Researcher: The target is an acetyltransferase (GNAT) domain-containing protein from Haloferacaceae.

Target sequence: MGTSHDADVRPATGGDLVAVMRLLDAAVLEADAAVVSDRIDEGAVLVADGDGRVVGALVLDADADTAHVDAVAVQTERRGRGIGSALVEAAAASVDGDLTAEFDERVRPFYESLGFDVSAADENSENSDRTRLRGRLRGSR

Starting minibinder sequence: NKYRTPENRVTKSDAANGEYAFYKVIKKEYGDILTEEQEDAIAYAFSKYIRPNLTKEELKEILGSKEKMKEQVEILMKKLGIKN

The predicted pose of the binder on its target:
Amino acid sequence: MGTSHDADVRPATGGDLVAVMRLLDAAVLEADAAVVSDRIDEGAVLVADGDGRVVGALVLDADADTAHVDAVAVQTERRGRGIGSALVEAAAASVDGDLTAEFDERVRPFYESLGFDVSAADENSENSDRTRLRGRLRGSR
Amino acid sequence: NKYRTPENRVTKSDAANGEYAFYKVIKKEYGDILTEEQEDAIAYAFSKYIRPNLTKEELKEILGSKEKMKEQVEILMKKLGIKN
């Protein structure tokens, strides 16, 4: 029953820098504006555009063989509408190889529902109360 | 009368950091009267129309002074047709 018209995913452009940074800051994600700007220029940032406003963003750290999702942020009042899923799916479609991410247990169901193979990260972390996980979505090639 | 040289040119890194720093001042000082879209447009206009003509020192002077940043904001509001 939910609508698919909430946002369209597209590559970010230079005019999107502030909106992307605002989303990352609200999600309490450490991000350097210069790094994000470079990623935009490289085509490694996707935005979700809802009615002319950037309401979600995904930042990739892309290698030739594997791309890593550095950040996914969705405007708080728009969460639960599939925007995060649309961003990750678009990222997966945009790369030639696998897509990886690291996250805590709270978001595991999100990545599993998208088809990521999830495994434990390094268990020797000093912060053992919070399980770190790795996800890998295999590319279709 | 300073001229831009390779040594005094604003780097891409400085430009991106400056744009977001400028936005944060706009949000703090004008957030009660501007929409988010207007704030974004002003920050982008600074980076597109003002910053390219600045040296590193000039950018640092503007970003280091709330009063100078407000002056730029007001100039850009007029340029963009945004009423105060």
């Amino acid at each position: 029953m939910g609508t698919s018209h909430d946002a369209d995913v597209r590559p970010a452009t230079g005019g999107d820098l502030v909106a992307v940074m605002r989303l990352l800051d609200a999600a309490v994600l450490e991000a350097d504006a210069a790094v994000v700007s470079d990623r935009i220029d490289e085509g490694a940032v996707l935005v979700a555009d809802g009615d002319g406003r950037v309401v979600g963003a995904l930042v990739l750290d892309a290698d030739a063989d594997t791309a890593h999702v550095d950040a996914v942020a969705v405007q708080t009042e728009r969460r639960g509408r599939g925007i995060g899923s649309a961003l990750v799916e678009a990222a997966a479609a945009s790369v030639d190889g696998d897509l990886t991410a690291e996250f805590d247990e709270r978001v595991r169901p999100f990545y599993e529902s998208l088809g990521f193979d999830v495994s434990a990260a390094d268990e020797n972390s000093e912060n053992s109360d919070r399980t770190r996980l790795r996800g890998r979505l295999r590319g279709s090639r | 009368n300073k001229y831009r040289t390779p040594e005094n040119r604003v780097t891409k890194s400085d430009a991106a950091n400056g744009e977001y720093a400028f936005y944060k001042v706009i949000k703090k000082e004008y957030g009660d009267i501007l929409t988010e879209e207007q704030e974004d447009a002003i920050a982008y206009a600074f980076s597109k129309y003002i910053r390219p003509n600045l040296t590193k020192e000039e950018l640092k002077e503007i970003l280091g002074s709330k009063e100078k940043m407000k002056e730029q904001v007001e100039i850009l509001m007029k340029k963009l047709g945004i009423k105060n």

Modeller: All structures and binding effects here are computed predictions, not experimental measurements.

Researcher: True or false: with Glu39→Gln, the binder is predicted to bind less well than its parent, the best design so far.

Modeller: False; predicted binding is about the same. Position 39, in the binder's second helix, makes no steady target contact with either side chain, so its charge appears to matter little. The parent stays.

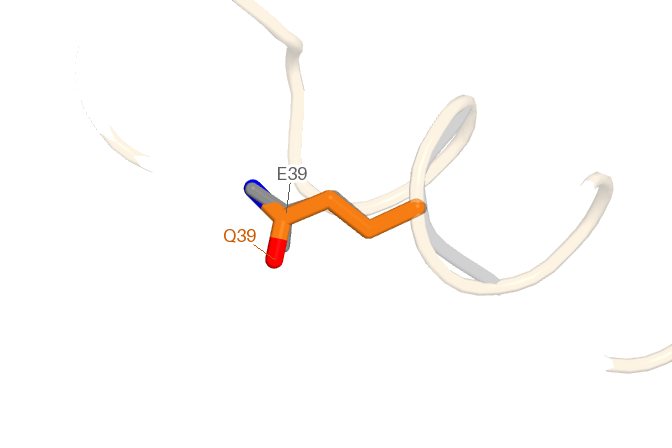
Glu39→Gln, with no target residue near enough to draw; close-ups show the old side chain in gray, the new in orange and target residues in blue. The close-ups each come from a single predicted structure, whose polar contacts are dashed; only those that persist from model to model count as bonds in the text.

Researcher: Does Tyr20→Asp give the target a stronger predicted partner?

Modeller: No, a far weaker one. In the binder's first helix, Tyr20 rests against the target's Met21 and Asp25 and hydrogen-bonds to the latter. The variant has no reliable modelled placement. Aspartate removes the ring and would bring a negative charge near Asp25, both plausible causes.

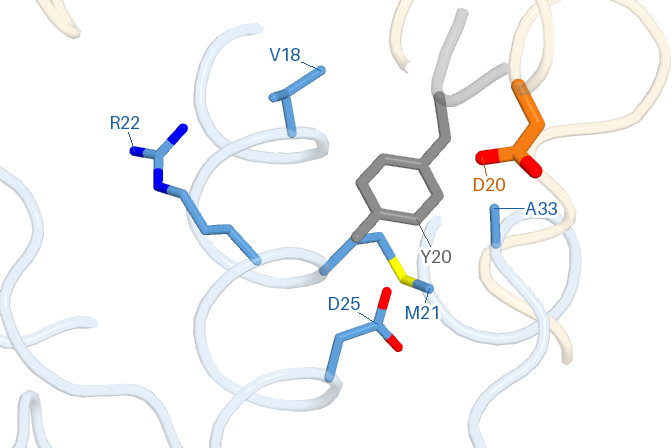
Tyr20→Asp, overlaid on the parent's pose, with target Met21, Arg22 and Asp25.

Researcher: Should Tyr23→Phe be avoided?

Modeller: Yes, predicted binding drops sharply. Tyr23, also in the first helix, lies against the target's Val18 and hydrogen-bonds to its Arg22. Phenylalanine lacks only the hydroxyl, which suggests that group matters in this parent, but the variant's position on the target is too uncertain to say how.

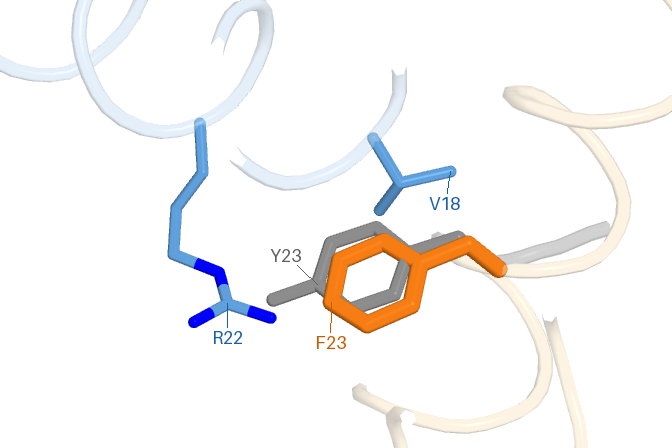
Tyr23→Phe with target Val18 and Arg22.

Researcher: Does Tyr20→Trp make this a weaker binder in the predictions?

Modeller: No, a stronger one. Tryptophan gives up the hydrogen bond to the target's Asp25, but still covers Met21 and Asp25 and also reaches Arg22 and Ala33. The broader ring's coverage seems to outweigh the lost bond. This becomes the parent.

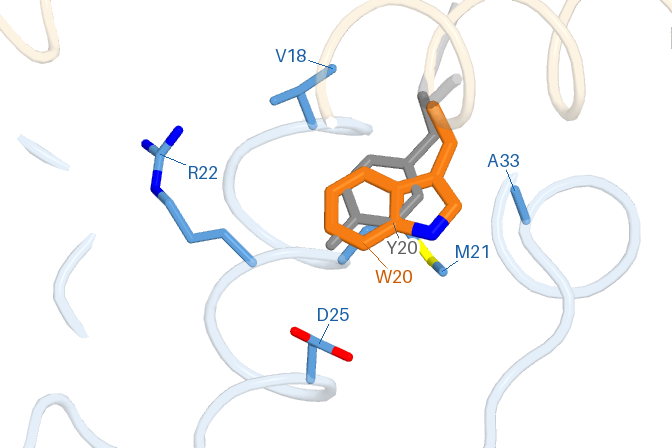
Tyr20→Trp with target Met21, Arg22, Asp25 and Ala33.

Researcher: If that parent acquires Asp40→Glu, which way does predicted binding move?

Modeller: Upward. Asp40, in the second helix, forms a salt bridge with the target's Arg22. The longer glutamate keeps it, bridges to Arg53 on a target strand, and contacts Val18 and Ala19, so reach probably helps. Elsewhere, binder Ala16 settles against target Ala33, while binder Tyr23 loses its hydrogen bond to Arg22, so that bond is apparently dispensable here. Glu40 is carried forward alongside Trp20.

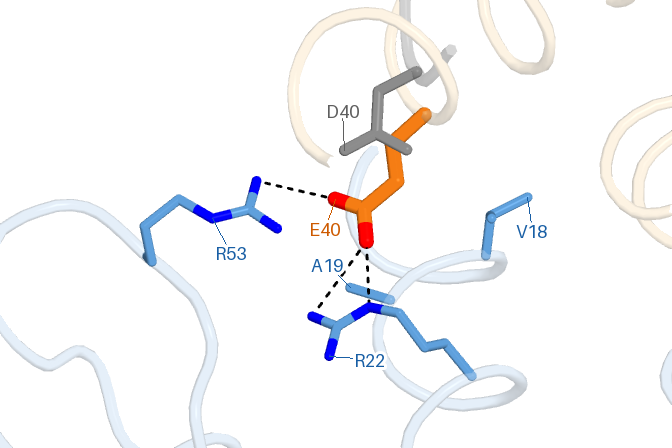
Asp40→Glu with target Val18, Ala19, Arg22 and Arg53.

Researcher: Would the Lys12→Ile variant be expected to bind less well than the parent?

Modeller: Yes, less well. From the first helix, Lys12 hydrogen-bonds to the target's Ser37 and forms salt bridges with its Asp38 and Asp41. Isoleucine only grazes Asp38. A short hydrocarbon side chain offers this acidic patch neither charge nor hydrogen bonds, which likely explains the loss.

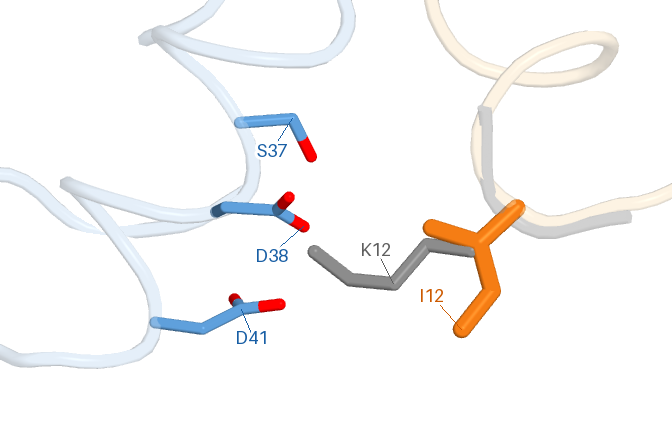
Lys12→Ile with target Ser37, Asp38 and Asp41.

Researcher: True or false: with Lys12→Arg, predicted binding falls below the parent's.

Modeller: False; it is about level. Arginine retains the salt bridge to the target's Asp41, though not lysine's links to Ser37 and Asp38. Together with the isoleucine trial, this suggests that positive charge matters more than the exact bonding pattern. Lys12 stays.

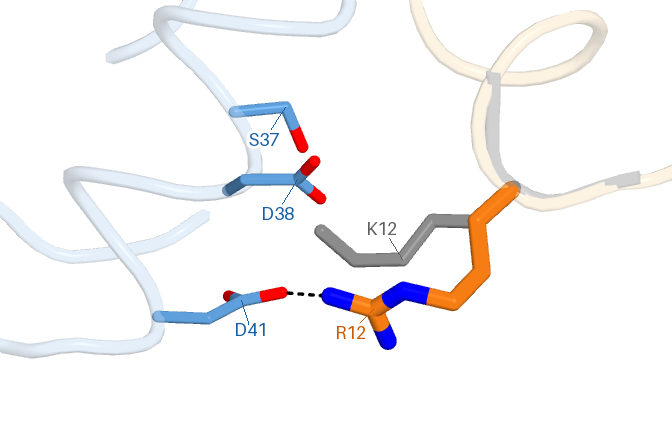
Lys12→Arg with target Ser37, Asp38 and Asp41.

Researcher: Does Trp20→Tyr give the target a stronger predicted partner than the parent?

Modeller: No, a weaker one. Tyrosine hydrogen-bonds to the target's Asp25 and the backbone of Met21, and lies against both residues, but loses tryptophan's contact with Arg22 and Ala33. With Glu40 present too, coverage seems worth more than these polar bonds. Trp20 stays.

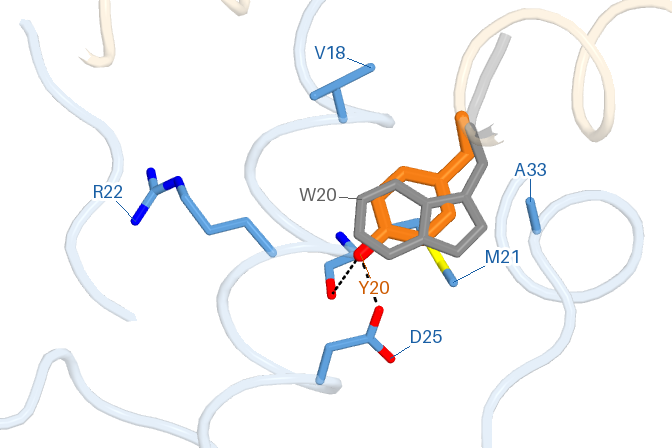
Trp20→Tyr with target Met21, Arg22, Asp25 and Ala33.

Researcher: Should Ala43→Ile be avoided?

Modeller: Yes, predicted binding drops. At this second-helix position, either side chain only brushes the target's Val18. Binder Tyr23 gains contact with target Arg22, but the binder's Glu19, Glu40 and Tyr44 lose their contacts with the target's Val18, Ala19 and Gly15, respectively. The branched bulk may shift the fit while adding little of its own.

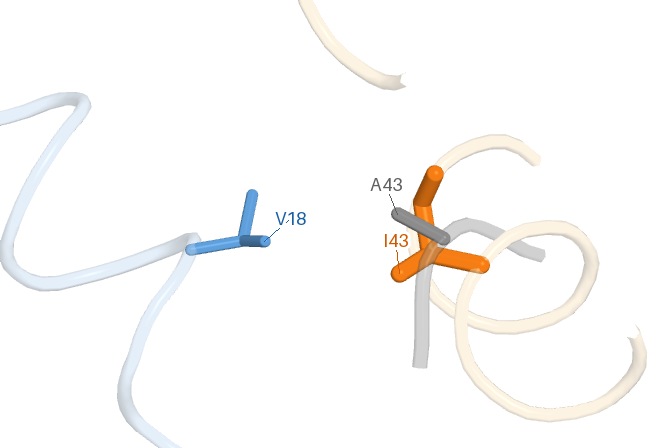
Ala43→Ile with target Val18.

Researcher: Does Glu40→Asn weaken predicted binding?

Modeller: Yes, greatly. Asparagine makes a hydrogen bond to the target's Arg22 in place of glutamate's salt bridges to Arg22 and Arg53, and no longer rests on Val18 or Ala19. Binder Tyr23 comes against Arg22 without making up the difference. Asparagine is about the size of the earlier aspartate, so the missing charge is the likelier cause of so large a fall.

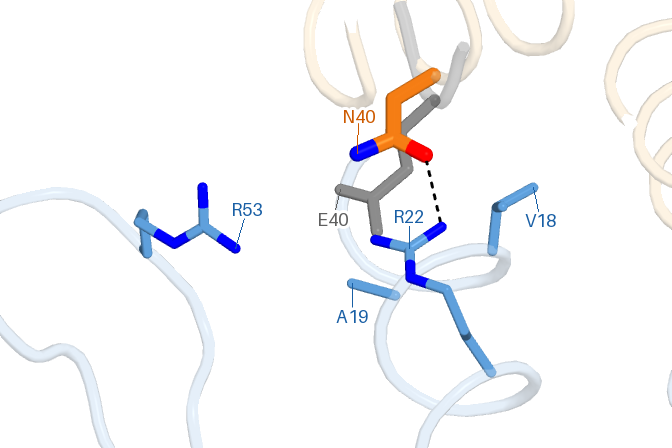
Glu40→Asn with target Val18, Ala19, Arg22 and Arg53.

Researcher: If the parent acquires Glu40→Lys, where does predicted binding go?

Modeller: Steeply downward. Lysine loses the salt bridges and only skims the target's Val18; its positive charge is presumably unwelcome near Arg22 and Arg53. Binder Tyr23 gains contact and a hydrogen bond with Arg22, but binder Lys12 and Ala16 lose their links to target Asp38 and Ala33, respectively. Glu40 stays.

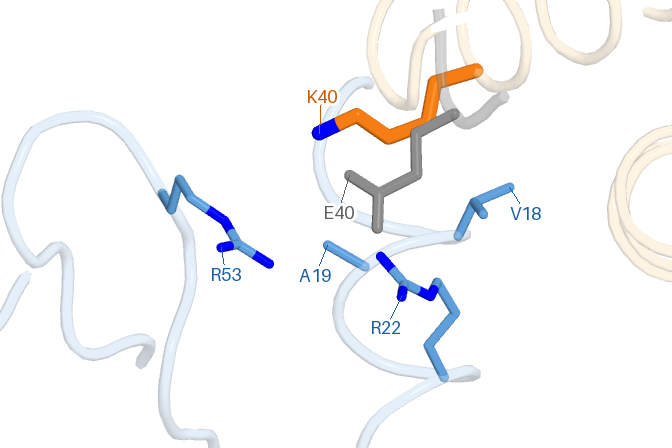
Glu40→Lys with target Val18, Ala19, Arg22 and Arg53.

Researcher: Would the Pro52→Lys variant be expected to bind less well than the parent?

Modeller: No, better. Neither residue makes steady target contact from this second-helix position. Elsewhere, binder Glu36 and Tyr44 gain contact with target Arg53 and Gly14, respectively, while binder Glu40 leaves target Ala19. Proline lacks the backbone NH used in helical hydrogen bonding, so replacing it may let the helix settle differently, though the contacts don't establish the cause. Lys52 joins the parent.

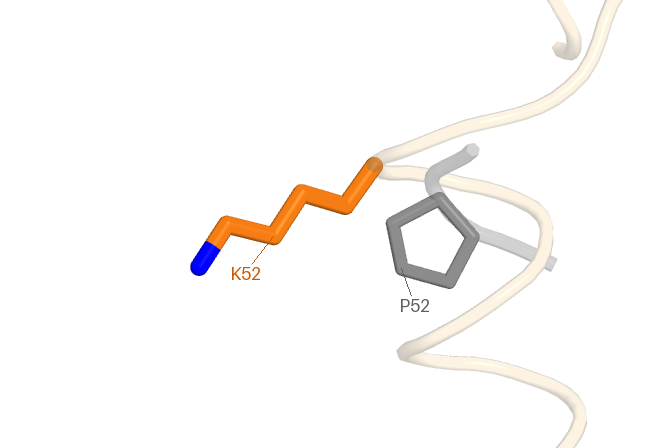
Pro52→Lys, with no target residue near enough to draw.

Researcher: True or false: with Ala16→Glu, predicted binding falls below the parent's.

Modeller: True, far below. Ala16, in the first helix, lightly touches the target's Leu17, Ala33, Ala34 and Ser37. Glutamate presses against Leu17 and Ser37 and hydrogen-bonds to Ser37, but puts its negative charge near the target's Asp38. Binder Lys12 also loses its hydrogen bond to Ser37's backbone and its close packing with Asp41. Repulsion and crowding probably outweigh the new contacts.

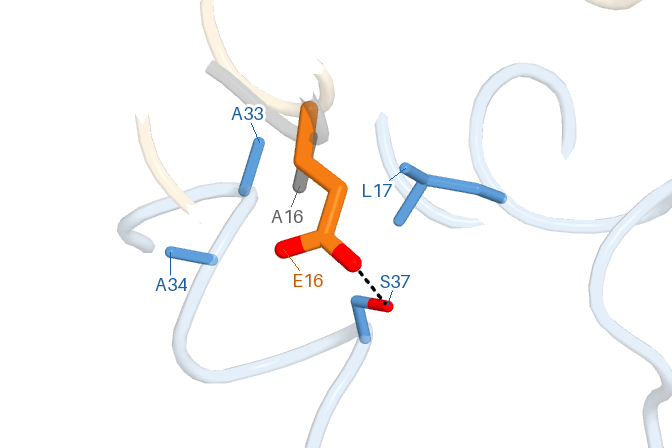
Ala16→Glu with target Leu17, Ala33, Ala34 and Ser37.

Researcher: Does Glu40→Asp give the target a stronger predicted partner than the parent?

Modeller: No, a roughly equivalent one. Aspartate keeps the salt bridge to the target's Arg22 but loses Arg53 and Val18. Binder Glu36 also loses its packing against Arg53, while binder Tyr23 regains its hydrogen bond to Arg22, perhaps compensating. Glutamate's earlier advantage does not show with Lys52 present, so charge looks like the consistent requirement and length depends on context. Glu40 stays.

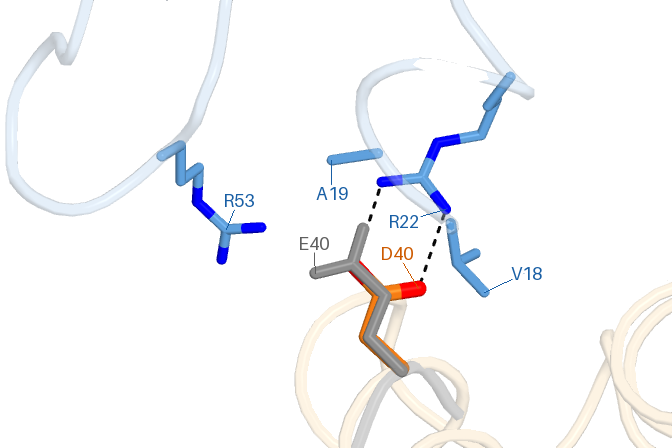
Glu40→Asp with target Val18, Ala19, Arg22 and Arg53.

Researcher: Should Ala16→Leu be avoided?

Modeller: Yes, predicted binding drops sharply, and the variant has no dependable placement on the target. Alanine sits lightly among the target's Leu17, Ala33, Ala34 and Ser37. Since uncharged leucine fares badly as well as glutamate, limited room is the simplest inference.

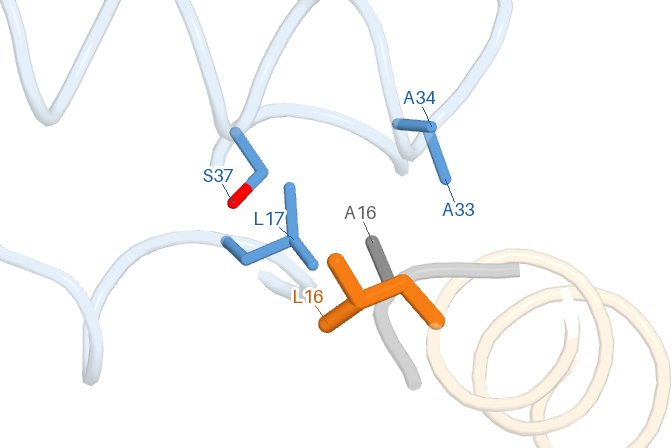
Ala16→Leu with target Leu17, Ala33, Ala34 and Ser37.

Researcher: Does Trp20→Ile make this a weaker binder in the predictions?

Modeller: Yes, weaker. Isoleucine keeps contact with the target's Met21 and Ala33 and adds Leu17 and Val18, but leaves Arg22 and Asp25. Binder Asn17 loses its hydrogen bond to the backbone of target Ala34, and binder Glu36 no longer lies snugly against Arg22 and Arg53. Hydrophobicity alone seems unable to replace the broad ring, so Trp20 stays.

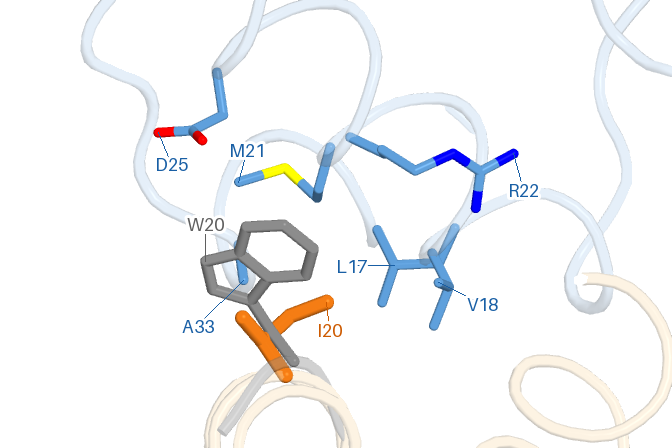
Trp20→Ile with target Leu17, Val18, Met21, Arg22, Asp25 and Ala33.

Researcher: Which design is best overall?

Modeller: The one carrying Tyr20→Trp, Asp40→Glu and Pro52→Lys. It is predicted to bind far better than the starting design, with a confidently modelled interface.

Final sequence: NKYRTPENRVTKSDAANGEWAFYKVIKKEYGDILTEEQEEAIAYAFSKYIRKNLTKEELKEILGSKEKMKEQVEILMKKLGIKN

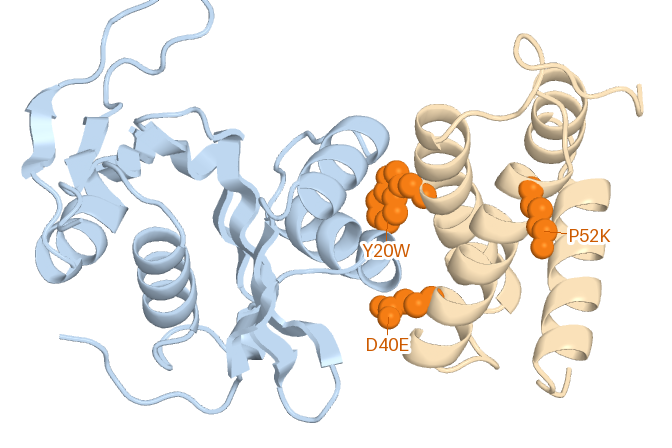
The final complex, with the target in pale blue, the binder in pale orange and side chains that differ from the start as orange spheres.

Researcher: What does this target want from a binder?

Modeller: The predictions favor a broad aromatic ring at binder position 20, with tryptophan best among those tried, covering the target's Met21, Arg22, Asp25 and Ala33. They favor an acid at position 40 facing the target's Arg22 and Arg53, and lysine or arginine at position 12 facing its acidic patch around Asp41.

In the final model, binder Glu36 and Glu37 add salt bridges on the target's basic patch, and binder Asn17, Glu19 and Tyr44 also make contact, though none of these is tested by mutation. Tyrosine is favored over phenylalanine at 23, beside target Val18, and lysine over proline at 52, probably for an indirect reason.

The predictions argue against enlarging binder Ala16 or Ala43, removing the charge at 12 or 40, reversing it at 40, and placing acids at 16 or 20, near the target's own aspartates.